Q: The target is DUF2283 domain-containing protein, from Archaea. Every structure and every outcome discussed here is computed, not measured, so any statement about binding is a prediction.
Target sequence: MTEDDGDGVTARYYEAGGERVLTFERDGRTAALAQNSEGYAMVTVRPDPDGDELERYYGFDMALDHAAERLGVHVADLPVPDEAADMGM
Starting binder sequence: DNLSEEEVANIFPKIGALVIEEYLKEDPKFFKVSPDVRKIGEDAIYGEMTNPKTGNTYSIVATRNDDGSYDIVLEIYYPDGTEDVEEFTLYNV

Predicted complex (target, then binder):
């Protein structure tokens, strides 16, 4: 598990249950991005790692924009770990 | 063969990307897909896509043929309330 921190946003990256998972947390608010490790997979956005899927994106940048909106920050404020940088198409 | 729910979830992203790239001549990176991708009957998949830059909404019914190709019915809904319907076949999905 890898953690990064920026502007009060904590990011964690891990792989579990056949998924690549990137989570963000700020002031008790969360957002999670998930991508299946195998197959032709889109990036899904969830309210938290175990939450229901809100939207699917082909592009990582759009998924990040969605996560930033949920946390009330700009996408540039999200601390993306190196391990997650290649998520999406 | 019947499409399983797992097969539907794996196939629709490929179909969507091909429709965007080959038919619409756009970049999939700028599209989102509704989580409501579902099987219709034995051989068809329904899904919806949106391009937030244009506000266009796209619905796709993809019906699998015996040779593995998919017959596509694409409906395009524009922000002004008008719509288009397109039909074509995707090969090599």
């Amino acid at each position: 598990m890898t953690e990064d921190d920026g502007d009060g946003v904590t990011a964690r990256y891990y792989e579990a249950g056949g998924e690549r998972v990137l989570t963000f947390e700020r002031d008790g608010r969360t957002a999670a991005l998930a991508q299946n490790s195998e197959g032709y997979a889109m990036v899904t956005v969830r309210p938290d790692p175990d939450g229901d899927e809100l939207e699917r994106y082909y592009g990582f940048d759009m998924a990040l924009d969605h996560a930033a909106e949920r946390l009330g920050v700009h996408v540039a404020d999200l601390p993306v770990p190196d391990e997650a940088a290649d998520m999406g198409m | 063969d019947n499409l399983s729910e797992e097969e539907v979830a794996n196939i629709f992203p490929k179909i969507g990307a091909l429709v965007i790239e080959e038919y619409l001549k756009e970049d999939p990176k700028f599209f989102k897909v509704s989580p409501d991708v579902r099987k219709i009957g034995e051989d068809a998949i329904y899904g919806e896509m949106t391009n937030p830059k244009t506000g266009n909404t796209y619905s796709i019914v993809a019906t699998r043929n015996d040779d593995g190709s998919y017959d596509i019915v694409l409906e395009i809904y524009y922000p002004d309330g008008t719509e288009d319907v397109e039909e074509f076949t995707l090969y090599n999905v």
The first trial is E21S+V33D. Both residues are the binder's: E21, in helix 1, only grazes the target's M89, while V33, in strand 1, packs against M42 and Y58 and pairs backbone to backbone with R56. True or false: E21S+V33D would cost the binder some of its predicted binding.

A: True, and the predicted loss is large. The model no longer places the binder reliably, so no new contacts can be read. A likely factor is V33D, which puts a charged side chain where a nonpolar one sat against M42 and Y58, though the trial doesn't separate the two replacements. The start remains the current lead.

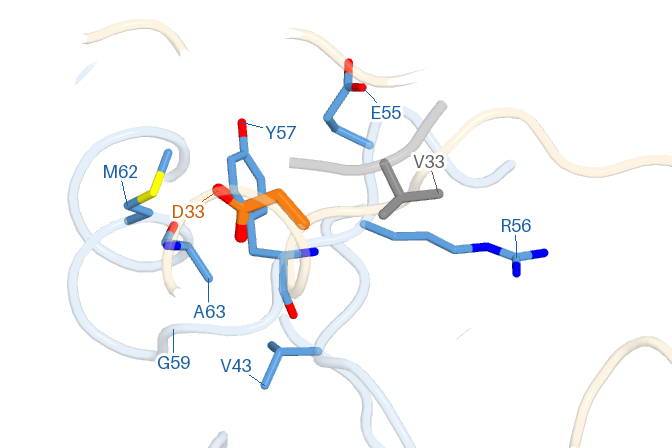
V33D laid onto the earlier design's pose, with the old side chain gray, the new one orange and target residues including R56 and Y57 blue. These views use one predicted model apiece and draw its polar contacts as dashes; some don't hold up in repeat predictions, and the text doesn't count them.

Q: Next is K32M+V33Q+S34K. Binder K32, in strand 1, lies against the target's E55 and Y57; V33 has the contacts just described; S34, in the loop that follows, has slight contact with E55. Would swapping the current lead for this variant improve the predicted hit?

A: No, it's a large predicted setback, again without a dependable pose. K32M removes a positive charge beside the acidic E55, and V33Q puts a polar group in a nonpolar spot. Either could contribute, but they were tried together. The start stays in the lead.

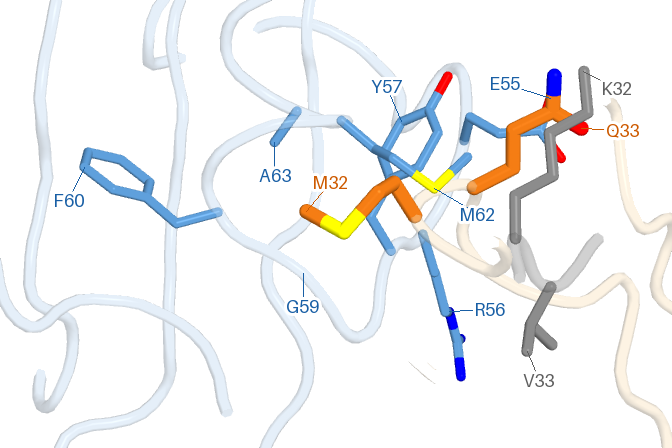
K32M and V33Q laid onto the earlier design's pose, near the target's E55, R56 and Y57.

Q: Now N10Q+F12Y+F31G. N10 and F12 are in helix 1, with N10 lightly touching the target's N36 and Y40, and F12 lightly touching Y58. F31, in strand 1, makes light contact with Y57, Y58 and M62. How does this set change predicted affinity?

A: It probably lowers it. The pose can't be trusted, so the new contacts are unknown. F31G is a plausible contributor, since glycine has no side chain to replace the aromatic ring near Y58 and M62, but the other two replacements can't be cleared. The lead is unchanged.

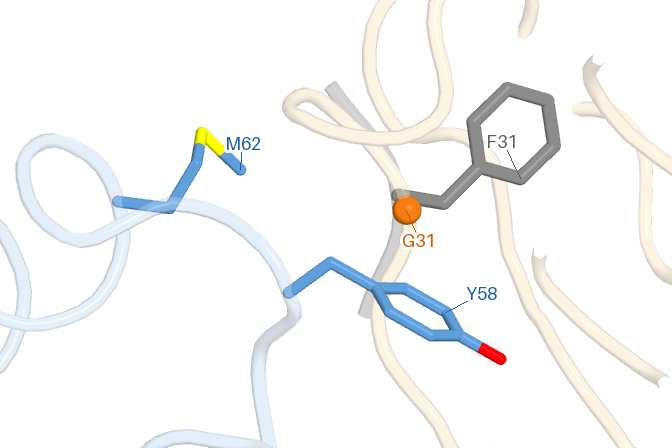
F31G, beside the target's Y58 and M62.

Q: Hey, N10D+F30Y: good idea or bad idea for predicted binding? N10 is the helix 1 residue near N36 and Y40, and F30, in the loop before strand 1, just reaches the target's M62.

A: Neither, really; predicted binding holds about steady. D10 has no lasting contact with the target, and Y30 still just reaches M62. Tyrosine keeps phenylalanine's aromatic ring, which may be why the loop tolerates it. The start is still the current lead.

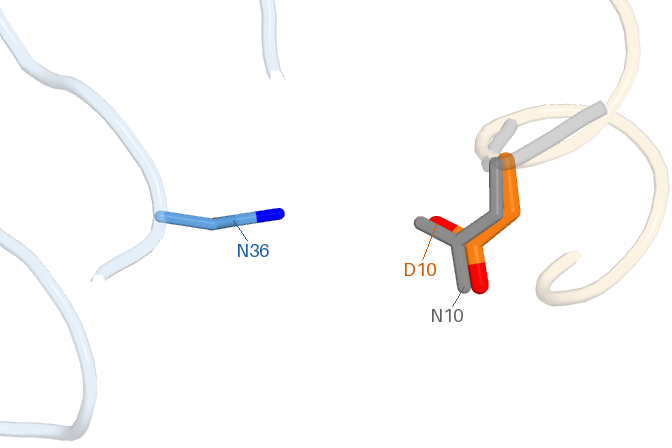
N10D, with the target's N36.

Q: The next trial is G16Y+V33A. G16, in helix 1, sits close to the target's Y58 with little contact, and V33 is the strand residue between M42 and Y58. Is predicted binding preserved, improved or reduced?

A: Reduced. Once more there is no reliable pose to read. Alanine is nonpolar like valine but smaller, so it may fill the space by M42 and Y58 less well; the bulky tyrosine at 16 could equally be at fault. Neither replacement is carried forward.

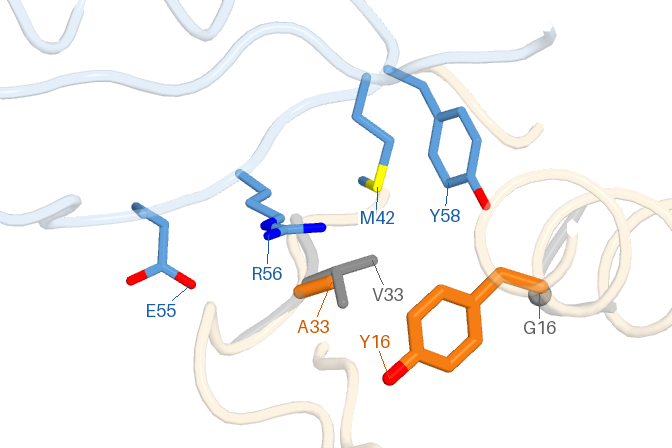
V33A and G16Y, near the target's M42, R56 and Y58.

Q: N10D comes up again, this time alone on the starting design. True or false: replacing this helix 1 residue, with its light contacts to N36 and Y40, would cost the binder some of its predicted binding.

A: False; predicted binding is retained, at about the same level. D10 makes no steady contact, and elsewhere the binder's P28 stops packing on the target's M89. As N10 touched the target so lightly, there was probably little to lose. The start stays in the lead.

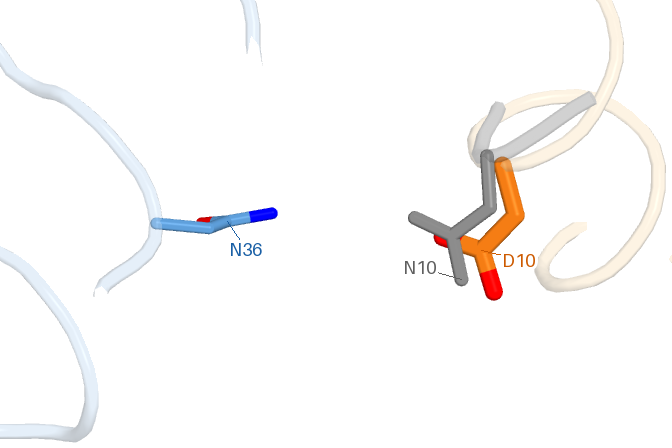
N10D as a single replacement, with the target's N36.

Q: Then N10D+P35S. P35, in the loop after strand 1, packs against the target's E53, L54 and E55; N10 is as before. Would swapping the current lead for this variant improve the predicted hit?

A: No, it's a lateral change. S35 keeps its packing on E53 but not on L54 or E55, and D10 only grazes N36. Meanwhile the binder's K32 gains a salt bridge with E55, which may offset the smaller contact at 35. The lead doesn't move.

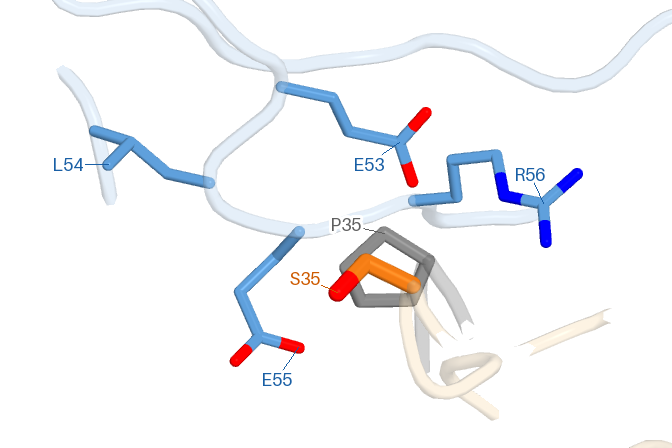
P35S, with the target's E53, L54, E55 and R56.

Q: Next, P13D+M49I. P13, in helix 1, packs on the target's Y40 and M42, and its backbone hydrogen-bonds to Y58. M49, in strand 3, has marginal contact with Y58. How does this pair change predicted affinity?

A: It probably raises it. D13 keeps all of P13's contacts and adds a salt bridge with the target's R56, a natural match of opposite charges. I49 has no steady contact. K32 also gains a salt bridge with E55, and F31 a backbone pairing with Y58, while A17 no longer packs on Y40. D13 is the likelier source of the gain, but M49I came with it. Both are carried forward in the new current lead.

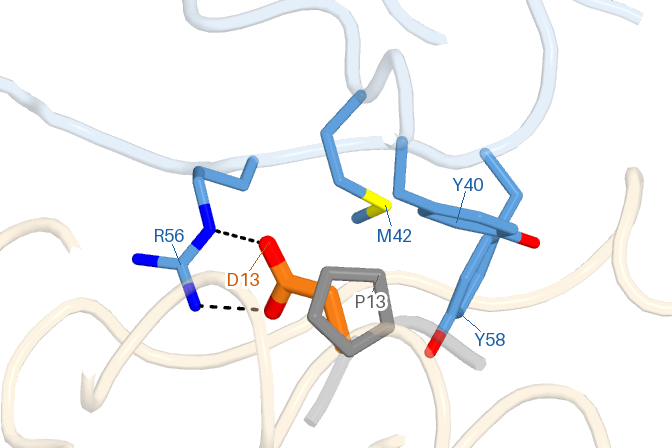
P13D, with the target's Y40, M42, R56 and Y58.

Q: On that lead: hey, A9R+F30Y+E75T, good idea or bad idea for predicted binding? A9, in helix 1, lightly touches the target's R56; F30 lightly touches M62; E75, in strand 5, has no steady contact.

A: Neither; predicted binding is about the same. R9 forms a salt bridge with E53 but also sits near R56, which carries the same charge, so attraction and repulsion may roughly cancel. Y30 still lightly touches M62, and T75 remains out of contact. The P13D+M49I design keeps the lead.

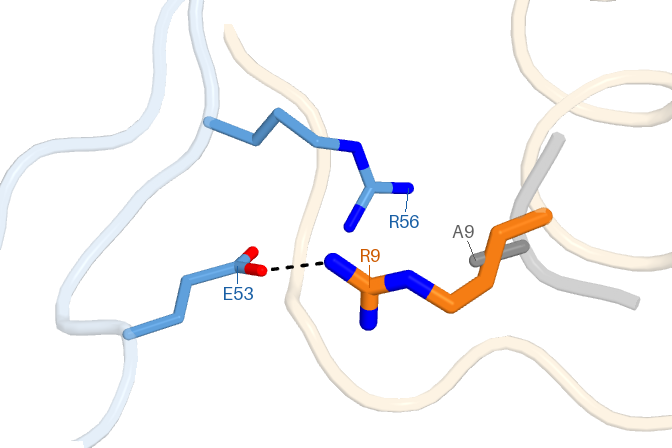
A9R, with the target's E53 and R56.

Q: Now F30L+F31W+P35A. In this lead F30 still just reaches M62, F31 packs on the target's Y58 and pairs with its backbone, and P35 packs on E53. Is predicted binding preserved, improved or reduced?

A: Preserved, more or less. W31 keeps the backbone pairing, though its packing on Y58 is no longer seen; L30 still reaches M62, and A35 still packs on E53. K29 now packs on G59. Tryptophan is also a large aromatic, which may be why position 31 accepts it. The lead stands.

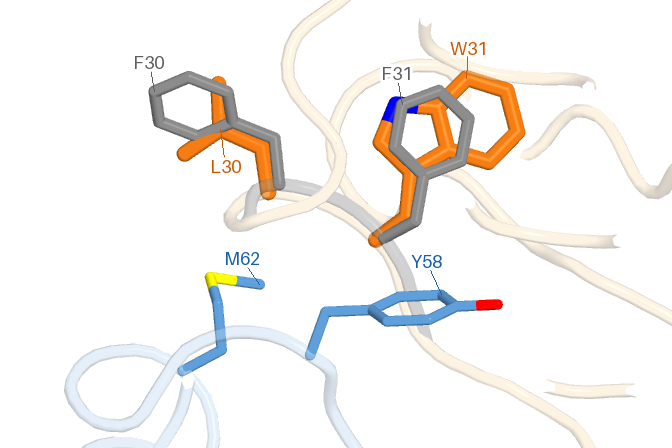
F31W and F30L, beside the target's Y58 and M62.

Q: Next is D1S+A9R+N10D. D1, in the loop at the start of the chain, has no steady contact; A9 lightly touches R56; N10 lightly touches N36 and Y40. True or false: this set would cost the binder some of its predicted binding.

A: False; it is predicted to gain binding. R9 again forms a salt bridge with E53 while crowding R56, and the side chain of D10 now hydrogen-bonds to the backbone of Y40. K29 packs on G59, but F31 loses its backbone pairing with Y58. The new polar contacts from 9 and 10 may help together; the trial can't divide the credit. All three replacements join P13D and M49I in the new current lead.

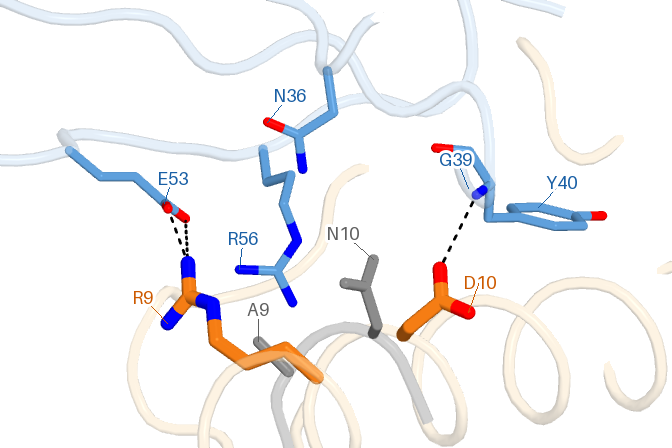
N10D and A9R, with target residues including N36, Y40, E53 and R56.

Q: A single replacement follows: P52V. P52 is in a loop and packs on the target's M62. Would swapping the current lead for this variant improve the predicted hit?

A: Yes, an improvement, and P52V alone accounts for it. V52 still packs on M62, and F31 regains its backbone pairing with Y58. Against that, R9 loses its salt bridge with E53 and K29 its packing on G59. These mixed changes don't clearly explain the gain. P52V is carried forward.

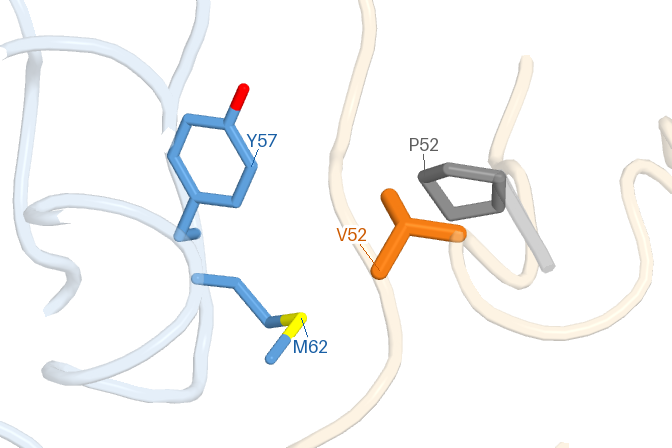
P52V, with the target's Y57 and M62.

Q: On the updated lead, P28E+F31L+K32M. P28, in the loop after helix 1, packs on the target's Y58 and M89; F31 packs on Y58 and pairs with its backbone; K32 packs on E55 and Y57 and has a salt bridge with E55. How does this set change predicted affinity?

A: It probably lowers it, by a large margin, and the pose becomes unreliable. Methionine can't form K32's salt bridge with E55, which is one likely contributor, but the three replacements aren't separated. The lead holds.

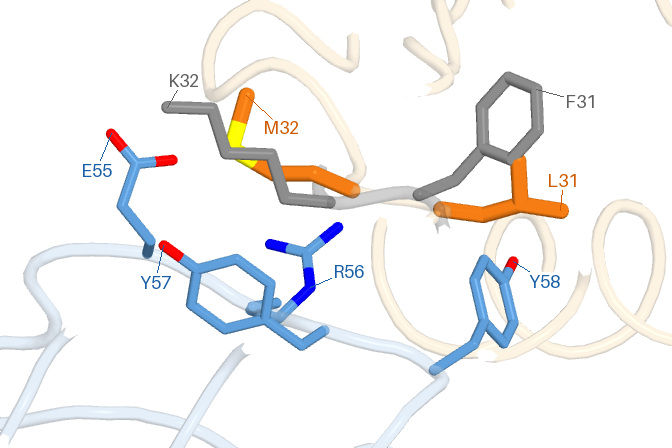
K32M and F31L, near the target's E55, R56, Y57 and Y58.

Q: Hey, I20K: good idea or bad idea for predicted binding? I20 is in helix 1 and packs on the target's Y58.

A: Bad idea; predicted binding drops sharply, and this replacement was made alone. Yet K20 still packs on Y58 and adds a hydrogen bond to it, R9 recovers its salt bridge with E53, and the main loss is P28's packing on Y58. The contacts don't account for so large a fall. A charged side chain replacing a nonpolar one may carry a cost they don't show. I20 stays.

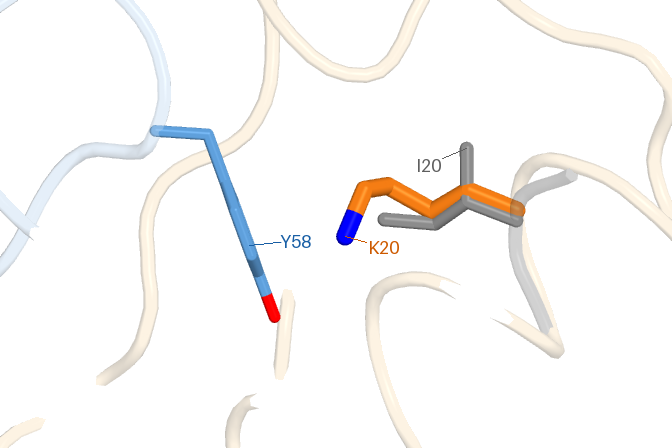
I20K, with the target's Y58.

Q: Then K14L+F30Y+F31E. K14, in helix 1, packs on the target's Y40; F30 lightly touches M62; F31 packs on Y58 and pairs with its backbone. Is predicted binding preserved, improved or reduced?

A: Reduced. L14 only skims Y40, while Y30 now packs on M62. E31 keeps both of F31's contacts, so a contact list shows no fault there, though a charge has replaced an aromatic ring. K14L and F31E both remain suspects. The lead is unchanged.

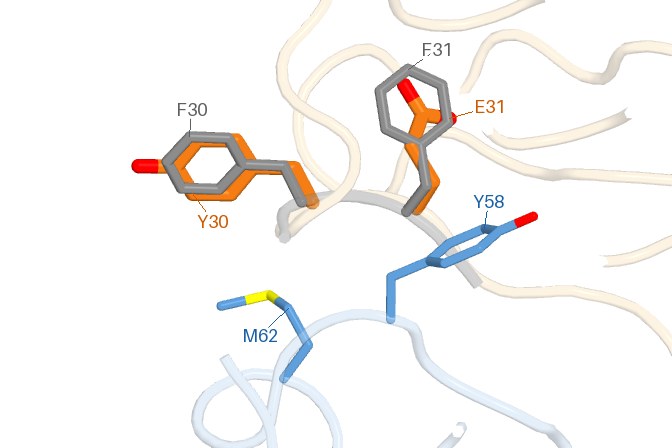
F31E and F30Y, beside the target's Y58 and M62.

Q: Now E6A+I11L+F30Y. E6 and I11 are in helix 1: E6 grazes the target's N36, and I11 has no steady contact. F30 lightly touches M62. True or false: this set would cost the binder some of its predicted binding.

A: False; predicted binding is retained at about the same level. Y30 packs on M62, while A6 and L11 have no steady contact. Positions 6 and 11 probably matter little to the interface because they barely meet the target. None of the three is carried forward.

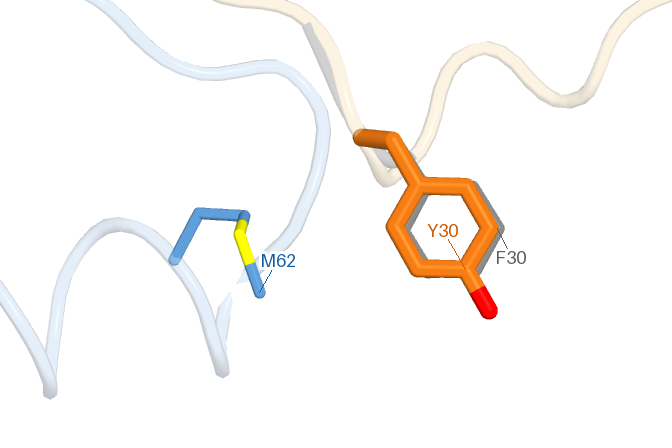
F30Y, with the target's M62.

Q: Which design finishes as the overall best?

A: The one that took the lead with P52V. It carries D1S, A9R, N10D, P13D, M49I and P52V, and is predicted to bind far better than the start, with a confidently modelled interface.
Final binder sequence: SNLSEEEVRDIFDKIGALVIEEYLKEDPKFFKVSPDVRKIGEDAIYGEITNVKTGNTYSIVATRNDDGSYDIVLEIYYPDGTEDVEEFTLYNV

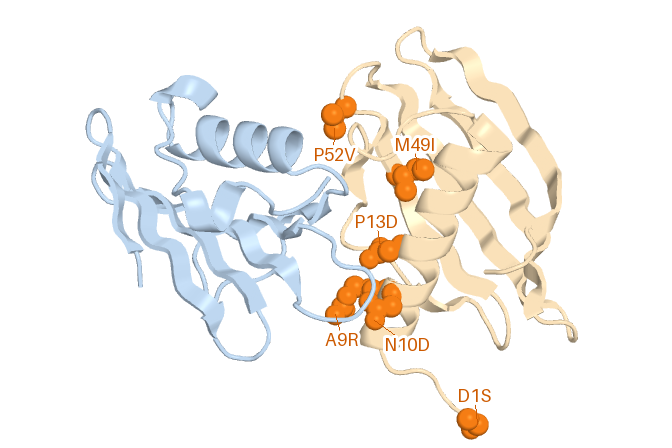
The whole final complex, target pale blue and binder pale orange, with the side chains that differ from the start as orange spheres.

Q: What does this target want from a binder?

A: The predictions favor a mostly nonpolar surface around the target's Y58, framed by charges that match their neighbors. On the binder, helix 1 and strand 1 carry most of it.

The clearest lesson is at position 20, where the predictions favor a nonpolar side chain: lysine, tried alone, was sharply worse. At 33 they favor valine, since aspartate, glutamine and alanine all came in losing sets, though never alone. At 31 they lean toward a large aromatic: tryptophan was tolerated, while glycine, leucine and glutamate appeared only in losing combinations.

For charge, they favor lysine at 32, facing E55; methionine was in two heavily losing sets. They also favor aspartate at 13, facing R56, with the doubt that M49I arrived alongside it. Arginine at 9 and aspartate at 10 helped as part of a set, but N10D alone was neutral on the start.

At 52, valine is favored over proline against M62, on single-replacement evidence. Positions 30 and 35 look forgiving. The things to avoid are a charge at 20, loss of the positive charge at 32 and, more tentatively, polar or shortened side chains at 33.